# An antibody Fv against a STAS protein

The binder covers a mostly helical surface of the sulfate transporter/antisigma-factor antagonist STAS from Sphaerotilaceae. Leucines, a tyrosine and a phenylalanine make this patch hydrophobic, while serines and arginines offer polar partners.

Target sequence: MLSLPERLTHVETPPTLRSLFAEMDALPAGTSVVIDGHQLGRFDSSALGLLLSCRRHAQTHGRGFSTQALPQRLVRLASLYGLSGCI

Starting antibody: VH: QVQLVQSGGEVKKPGASVKVSCKASGYTLLRSRDSWVRQAPGQGLEWMGWIIPMFGVTKYAQKVQGRVSMTIDTHTSTANMELRSLRSDDTAVYYCAKLFVKETGGDFEPYMNVWGQGTTVTVSS VL: DVVMTQSPLSLPVTLGQPASISCRSSQSLLDSGGNTHLSWFQQRPGQSPRRLIYKASNRDSGVPDRFSGSGSGTDFTLKISRVEAEDVGVYYCMQDLGGLQTFGGGTKVEIK

Computed backbone of the complex, before any changes:
């Protein structure tokens, strides 16, 4: 289980994404990726972009991908774009 | 007021490719999902796919999967749709449509749905 | 794949009379958040489509209040309370649940 930080705007997204990719690559082979959002408070649309990048990375490496405890506001953003099934 | 302007009509031979462009004005601070929809003569609307420029995510209709590419030129704020290996049944008016999303008071909401004027593509021998 | 079925295919209407257009989907368009992913579009002769209704019942900005949308799950209706000459055109429903978009076949509204 990998955690999102409290703050995830366009400023934090590039280093956070690199850190999450490194954590994902360190997982045992065949382990699914689970991104936890319970700490996530302040974010912009780039947080959704980060989640989609994590999903692509997991799929490229043959891993399952899921999220949990995402803020309702982020879930609504995904719904607006028609991306509810991707997170 | 946002307007979408598409590139001019084109006549192509079977096997060629076509690129249709779509440029918006007055929206540089708004995010969008850019859909492409076509309409063959006398027929209904057919969704071809969309791109979400901010996320680099695309989805394509199965009927055109493998022949279509949707991209964005961020320098010019221009969406592009390329359709390859053209056939006569690709003759249609091609529309771009942008669904704009904005953040208001810390929340996200739909803002508007805007369509371009259409681009006629004719594929004939 | 979601199939969208509209009826009728052609709808002649007398000016000032109501019109009703039906749209049925092969599966529910309701998402887990309670939103229904059904939109209605109008295409006047020679023009680009224009969205009228989103989320089954919400009018877009600038759409006259004589247009109303209703329905849930798989059955949806667009109503025009009193048809005006400018309402001539083809009306399409569209679903976009799960990111894929599917249009209905269209309903041609004509004045007779």
């Amino acid at each position: 289980m990998l955690s999102l930080p409290e703050r995830l705007t366009h400023v934090e997204t590039p280093p956070t994404l690199r850190s999450l990719f490194a954590e994902m690559d360190a997982l045992p082979a065949g382990t699914s990726v689970v991104i936890d959002g319970h700490q996530l408070g302040r974010f912009d649309s780039s947080a959704l972009g980060l989640l989609l990048s994590c999903r692509r990375h997991a799929q490229t490496h043959g891993r399952g991908f899921s999220t949990q405890a995402l803020p309702q506001r982020l879930v609504r953003l995904a719904s607006l774009y028609g991306l509810s099934g991707c997170i | 007021q946002v307007q979408l302007v598409q590139s001019g009509g084109e006549v192509k031979k079977p096997g060629a490719s076509v690129k249709v462009s779509c440029k918006a004005s007055g929206y540089t601070l708004l995010r969008s999902r850019d859909s492409w929809v076509r309409q063959a003569p006398g027929q209904g609307l057919e969704w071809m796919g969309w791109i979400i420029p901010m996320f680099g995510v695309t989805k394509y209709a199965q009927k055109v999967q493998g022949r279509v590419s949707m991209t964005i030129d961020t320098h010019t704020s221009t969406a592009n749709m390329e359709l390859r290996s053209l056939r006569s049944d690709d003759t249609a008016v091609y529309y771009c449509a942008k669904l704009f999303v904005k953040e208001t008071g810390g929340d996200f909401e739909p803002y508007m749905n805007v369509w371009g004027q259409g681009t006629t593509v004719t594929v004939s021998s | 794949d979601v199939v969208m079925t509209q009826s009728p295919l052609s709808l002649p209407v007398t000016l000032g009379q109501p019109a009703s257009i039906s749209c049925r989907s092969s599966q529910s368009l309701l998402d887990s958040g309670g939103n229904t992913h059904l939109s209605w579009f109008q295409q006047r002769p020679g023009q680009s489509p224009r969205r009228l209704i989103y989320k089954a019942s919400n009018r877009d900005s600038g759409v006259p209040d004589r247009f109303s949308g209703s329905g849930s799950g798989t059955d949806f209706t667009l109503k025009i309370s009193r048809v005006e000459a400018e309402d001539v055109g083809v009306y399409y429903c569209m679903q976009d649940l799960g990111g894929l978009q599917t249009f209905g076949g269209g309903t041609k509204v004509e004045i007779k």

Binder residues are labelled heavy or light and numbered sequentially along each chain, not by an antibody scheme. Each step modifies the parent sequence, the best design so far. All structures and outcomes are computed, with nothing measured in a lab.

## Step 1: heavy phenylalanine 108 to tyrosine, light glycine 33 to alanine

Does this variant improve predicted binding?

Result: No; it is neither better nor worse. Heavy Tyr108 keeps the ring against target Arg73 and Leu77, trading contact with Phe43 and Asp44 for a hydrogen bond to the Ser45 backbone. Light Ala33 only grazes target Val75. The parent sequence stays.

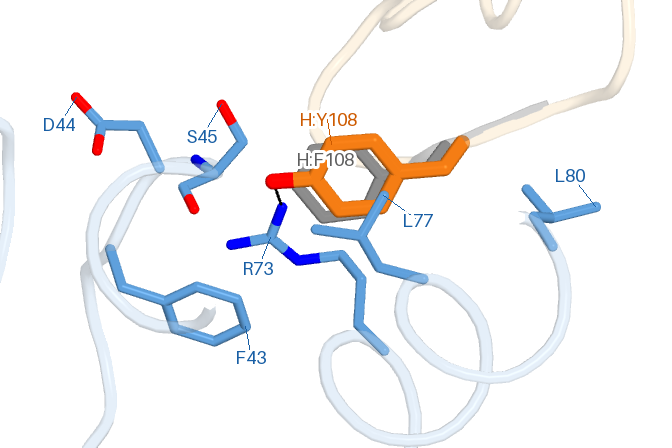
Heavy phenylalanine 108 (gray) to tyrosine (orange), with target Phe43, Ser45, Arg73 and Leu77 (blue). Throughout, dashed lines are the polar contacts of just the one model drawn; the text follows the consensus of the predictions, so the two can differ.

## Step 2: heavy glutamate 103 to arginine

Does this substitution improve or worsen modelled binding?

Result: It worsens it and is dropped. Heavy Glu103, in CDR-H3, forms a salt bridge with target Arg73. Arginine instead hydrogen-bonds to the target Phe43 backbone, apparently a poor exchange for a charge pair.

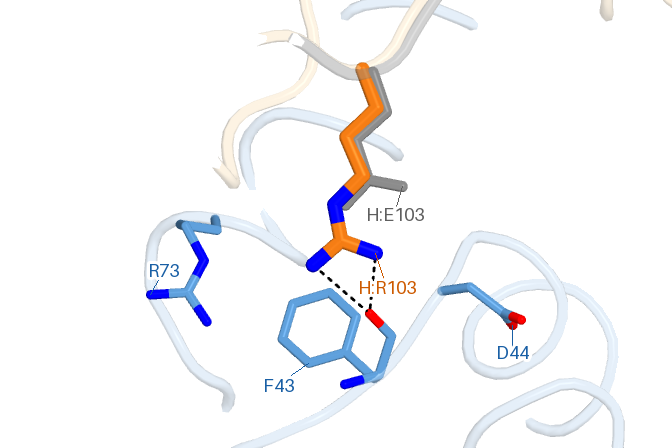
Heavy glutamate 103 to arginine, with target Phe43, Asp44 and Arg73.

## Step 3: heavy tryptophan 50 to phenylalanine, heavy isoleucine 52 to leucine

Would you keep this variant or drop it?

Result: Either way; predicted binding doesn't shift, so the parent sequence stays. In CDR-H2, the smaller heavy Phe50 loosens contact with target Leu83. Heavy Leu52 rests against target Tyr81 and Leu83 as isoleucine does, perhaps preserving enough hydrophobic cover.

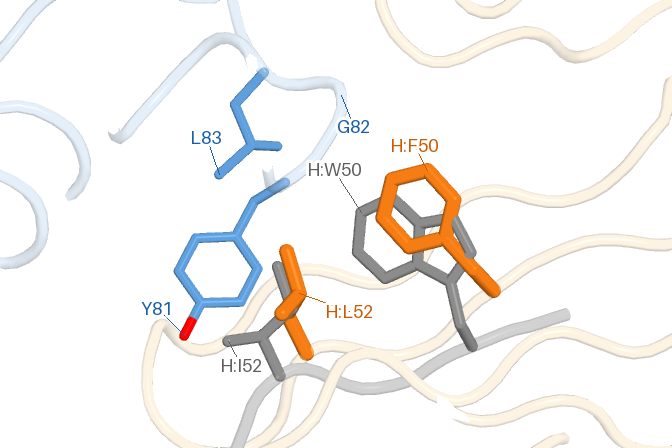
Heavy tryptophan 50 to phenylalanine and isoleucine 52 to leucine, with target Tyr81, Gly82 and Leu83.

## Step 4: heavy arginine 31 to glutamate, heavy glycine 56 to aspartate

How does this pair look for binding?

Result: Promising; predicted binding improves, and both substitutions carry forward. Heavy Arg31 only brushes target Tyr81, whereas glutamate, a good acceptor for hydroxyl groups, hydrogen-bonds to Ser45 and Tyr81. Heavy Asp56 and Phe55 gain backbone hydrogen bonds to target Arg56. Either substitution could be responsible.

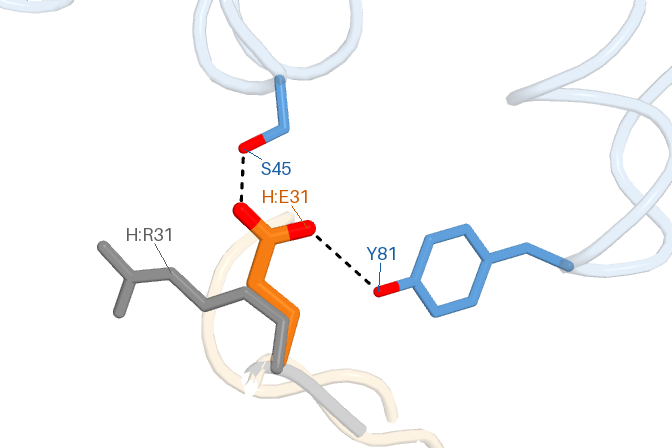
Heavy arginine 31 to glutamate, with target Ser45 and Tyr81.

## Step 5: light asparagine 35 to threonine

Is this variant expected to bind better?

Result: No; predicted binding holds level, and the parent sequence stays. Light Asn35, in CDR-L1, hydrogen-bonds to target Ser79, which threonine hardly reaches. That bond seems dispensable, perhaps because light Asp31 and His37 also engage this serine.

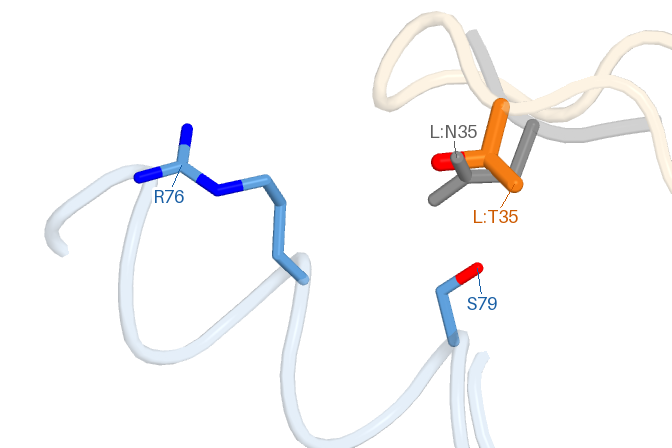
Light asparagine 35 to threonine, with target Arg76 and Ser79.

## Step 6: heavy serine 32 to glycine, heavy glutamate 109 to alanine

Do these substitutions help or hurt modelled binding?

Result: Neither; the pair looks neutral and is not kept. Before and after, heavy positions 32 and 109 merely skim target Tyr81 and Leu80, respectively. Light Asp31 and His37 lose their hydrogen bonds to target Ser79 without evident cost.

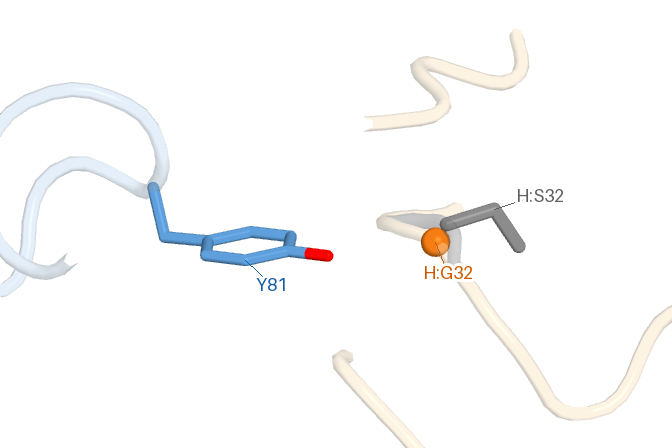
Heavy serine 32 to glycine, with target Tyr81.

## Step 7: heavy phenylalanine 108 to glycine, light histidine 37 to tyrosine

Is this a variant to keep or to drop?

Result: Drop it; predicted binding suffers. Heavy Gly108 makes a backbone hydrogen bond to target Arg76 but has no ring to cover Phe43, Arg73 and Leu77. The salt bridge from heavy Glu103 also disappears. Light Tyr37 retains contact with target Ser79 and adds Ser84. The missing ring is a plausible cause, though its effect is not isolated.

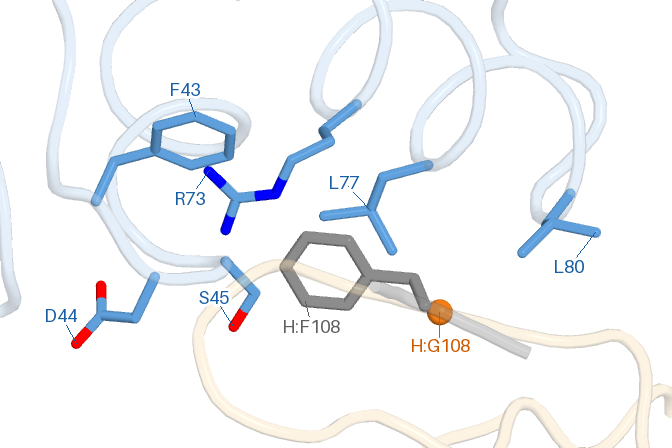
Heavy phenylalanine 108 to glycine, with target Phe43, Arg73 and Leu77.

## Step 8: heavy glutamate 31 to glycine, heavy isoleucine 52 to threonine

What is the outlook for binding?

Result: Poor; modelled binding deteriorates, and the pair is dropped. Heavy Gly31 replaces glutamate's hydrogen bonds to target Ser45 and Tyr81 with a backbone bond to Tyr81. The smaller, more polar heavy Thr52 leaves target Leu83 and scarcely meets Tyr81. Either loss may matter.

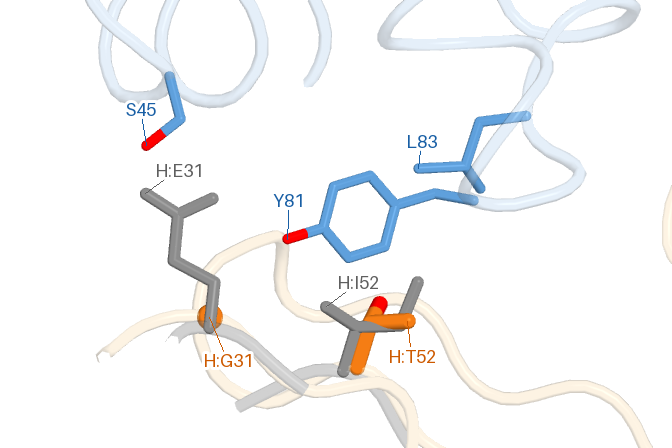
Heavy glutamate 31 to glycine and isoleucine 52 to threonine, with target Ser45, Tyr81 and Leu83.

## Step 9: heavy methionine 54 to glycine, heavy aspartate 56 to threonine

Does this pair represent an improvement in predicted binding?

Result: No, a large regression, so it is discarded. Heavy Gly54 loses methionine's contact with target Ser45, and heavy Thr56 lacks the backbone bond to target Arg56. The binder shifts, taking heavy Ile52 off target Tyr81 and Leu83, and heavy Phe55 off target Leu48. One or both replaced residues may help position CDR-H2.

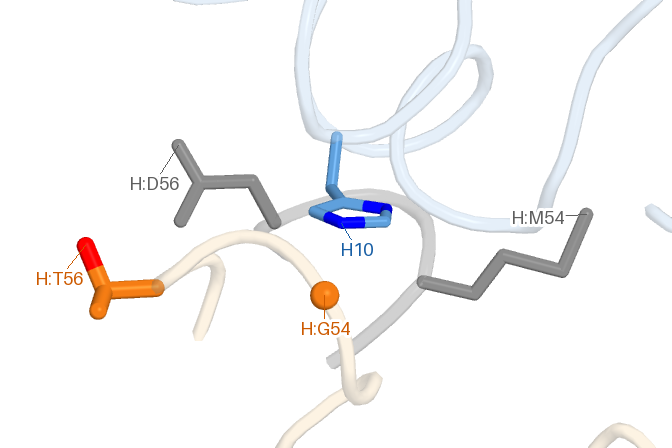
Heavy methionine 54 to glycine and aspartate 56 to threonine, with target His10 and the old binder overlaid on the new pose.

## Step 10: heavy valine 101 to isoleucine

Can you tell whether this improves or worsens predicted binding?

Result: It improves it and joins the parent sequence. Heavy Val101, in CDR-H3, lies against target Tyr81, while isoleucine also reaches Leu80. Its extra carbon probably fills this hydrophobic spot more snugly.

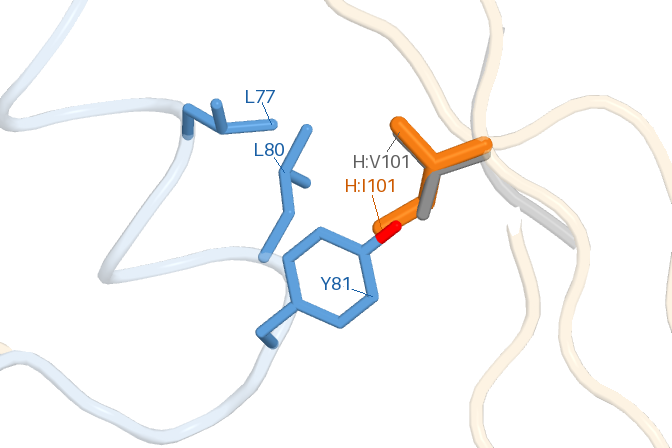
Heavy valine 101 to isoleucine, with target Leu77, Leu80 and Tyr81.

## Step 11: heavy isoleucine 101 to valine, heavy threonine 104 to valine

Would you keep this pair?

Result: Drop it; computed binding suffers. Heavy position 104 has no lasting target contact in either form. The decline fits a preference for heavy Ile101, but valine here touches both target Leu80 and Tyr81, so the contacts do not explain it.

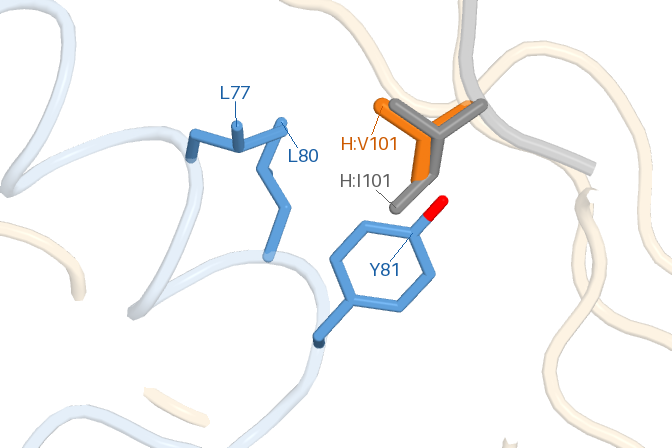
Heavy isoleucine 101 to valine, with target Leu77, Leu80 and Tyr81.

## Step 12: light glycine 33 to alanine, light asparagine 35 to isoleucine

How do these CDR-L1 substitutions look for binding?

Result: Promising; predicted binding improves, and both carry forward. Light Ala33 settles against target Val75 and Arg76, where glycine has no stable contact. Light Ile35 exchanges the hydrogen bond to target Ser79 for packing against Arg76 and Leu80. Target Arg76 also gains a salt bridge with heavy Glu109, although positively charged light Lys55 now sits close by.

Added nonpolar contact probably helps. Light Ala33 brings no gain in step 1, but its background differs there, so the credit stays with the pair.

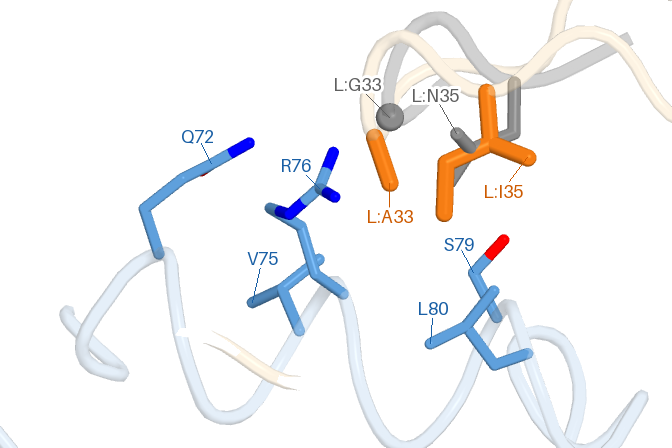
Light glycine 33 to alanine and asparagine 35 to isoleucine, with target Val75, Arg76, Ser79 and Leu80.

## Step 13: heavy arginine 33 to glutamine, heavy phenylalanine 108 to tyrosine

Does this variant improve modelled binding?

Result: No; it is about the same, and the parent sequence stays. Heavy Gln33 preserves arginine's hydrogen bond to the target Tyr81 backbone, suggesting that the charge is unnecessary. Heavy Tyr108 still covers target Arg73 and Leu77, losing Phe43 but adding a backbone bond to Arg76.

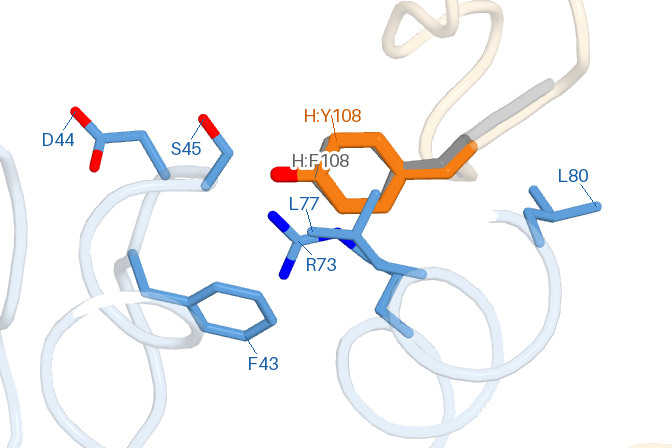
Heavy phenylalanine 108 to tyrosine, with target Phe43, Arg73 and Leu77.

## Step 14: heavy arginine 33 to glycine

Does this strengthen or weaken predicted binding?

Result: It weakens it and is dropped. Heavy Gly33 loses the hydrogen bond to the target Tyr81 backbone that both arginine and glutamine supply. Heavy Ile52 also leaves target Leu83, and heavy Glu109 loses its salt bridge. A side-chain donor here may steady the wider interface.

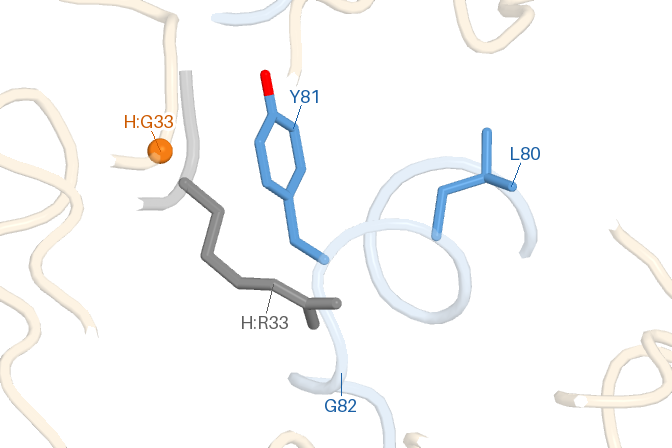
Heavy arginine 33 to glycine, with target Leu80, Tyr81 and Gly82.

## Step 15: heavy tryptophan 50 to serine, heavy phenylalanine 55 to serine

Should this variant stay or go?

Result: It goes; predicted binding suffers. Heavy Phe55 nestles among target Ser45, Leu48, Gly49, Leu52, Tyr81 and Leu83, of which serine retains only Leu52. Heavy Trp50 has just glancing contacts to lose, so removing Phe55 is the likelier cause, though the pair cannot settle that.

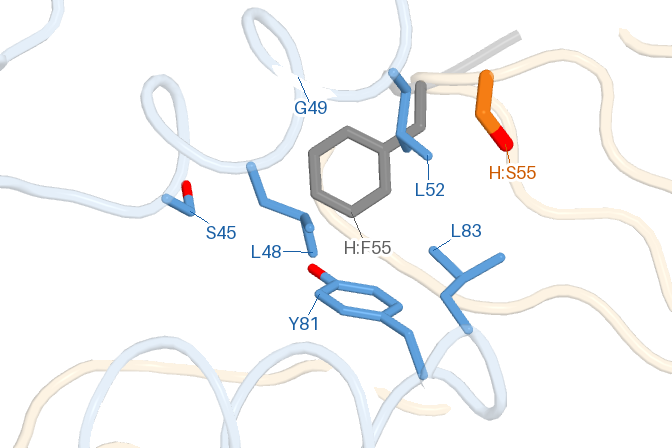
Heavy phenylalanine 55 to serine, with target Leu48, Leu52, Tyr81 and Leu83.

## Step 16: heavy phenylalanine 55 to arginine

How does this substitution look for binding?

Result: Very poor; modelled binding deteriorates sharply, and the parent sequence stays. Heavy Arg55 holds none of phenylalanine's contacts, including the backbone bond to target Arg56. A positive charge probably suits neither the leucine-rich patch nor that neighbouring arginine.

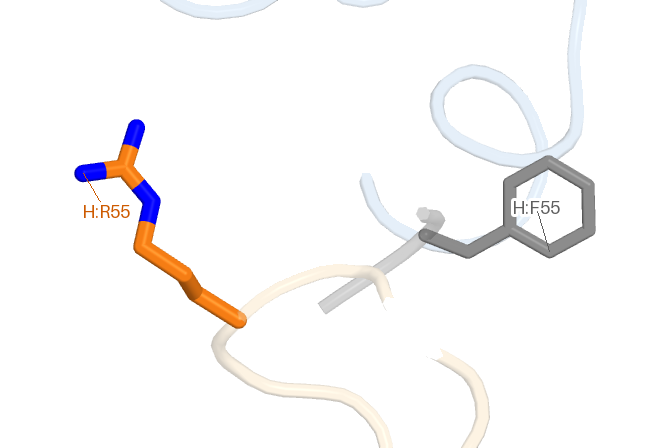
Heavy phenylalanine 55 to arginine, with the old binder overlaid on the new pose and no target residue near enough to draw.

## Step 17: heavy phenylalanine 108 to tyrosine, light asparagine 58 to serine

Is this pair an improvement in predicted binding?

Result: No; it is neither better nor worse, and is not kept. Heavy Tyr108 stays against target Arg73 and Leu77, giving up Phe43 while hydrogen-bonding to Arg73. Light position 58 has no persistent target contact either way. Heavy Glu109 loses its salt bridge to target Arg76 without apparent penalty.

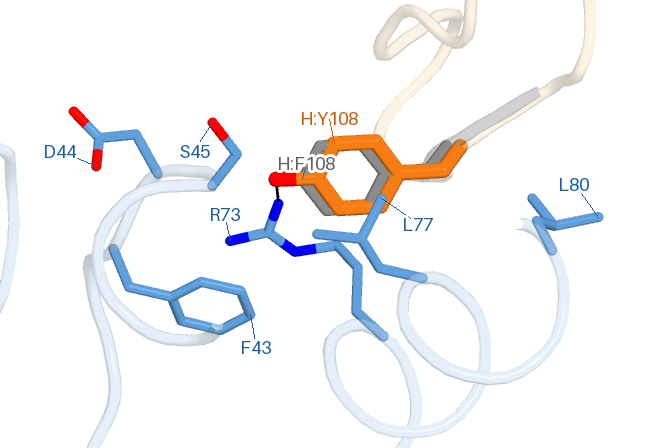
Heavy phenylalanine 108 to tyrosine, with target Phe43, Arg73 and Leu77.

## The final design

The best design comes from step 12. It carries heavy arginine 31 to glutamate, glycine 56 to aspartate and valine 101 to isoleucine, plus light glycine 33 to alanine and asparagine 35 to isoleucine. Its predicted binding is far better than the starting antibody's, and its interface is modelled with confidence.

Final sequence: VH: QVQLVQSGGEVKKPGASVKVSCKASGYTLLESRDSWVRQAPGQGLEWMGWIIPMFDVTKYAQKVQGRVSMTIDTHTSTANMELRSLRSDDTAVYYCAKLFIKETGGDFEPYMNVWGQGTTVTVSS VL: DVVMTQSPLSLPVTLGQPASISCRSSQSLLDSAGITHLSWFQQRPGQSPRRLIYKASNRDSGVPDRFSGSGSGTDFTLKISRVEAEDVGVYYCMQDLGGLQTFGGGTKVEIK

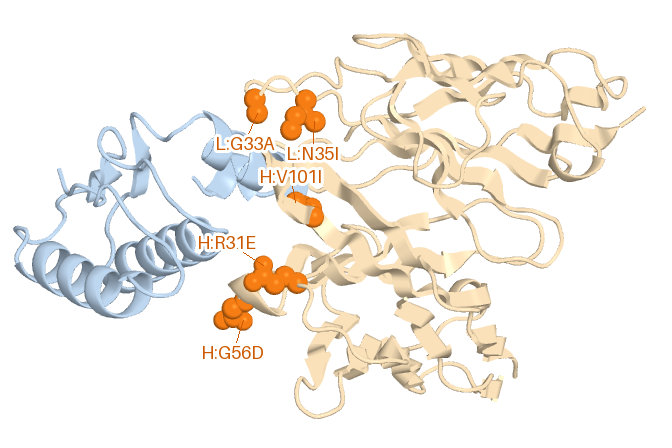
The final complex, with the target pale blue, the binder pale orange and changed side chains as orange spheres.

## What this target wants from a binder

The predictions favor a hydrophobic centre. This means phenylalanine at heavy 55 against the target's leucines, isoleucine or leucine at heavy 52 against target Tyr81 and Leu83, and isoleucine at heavy 101 against target Leu80 and Tyr81. Either phenylalanine or tyrosine suits heavy 108, while light Ala33 and Ile35 together extend the packing over target Val75, Arg76 and Leu80.

Around that centre, they favor glutamate at heavy 103 facing target Arg73 and a hydrogen-bond donor at heavy 33 for the target Tyr81 backbone. Heavy Glu31 and Asp56 are favored as a pair, with heavy Met54 retained. Hydrogen bonds to target Ser79 seem less important.

The predictions argue against arginine at heavy 55 or 103, glycine at heavy 33, and variants that replace the central hydrophobic side chains with small or polar ones.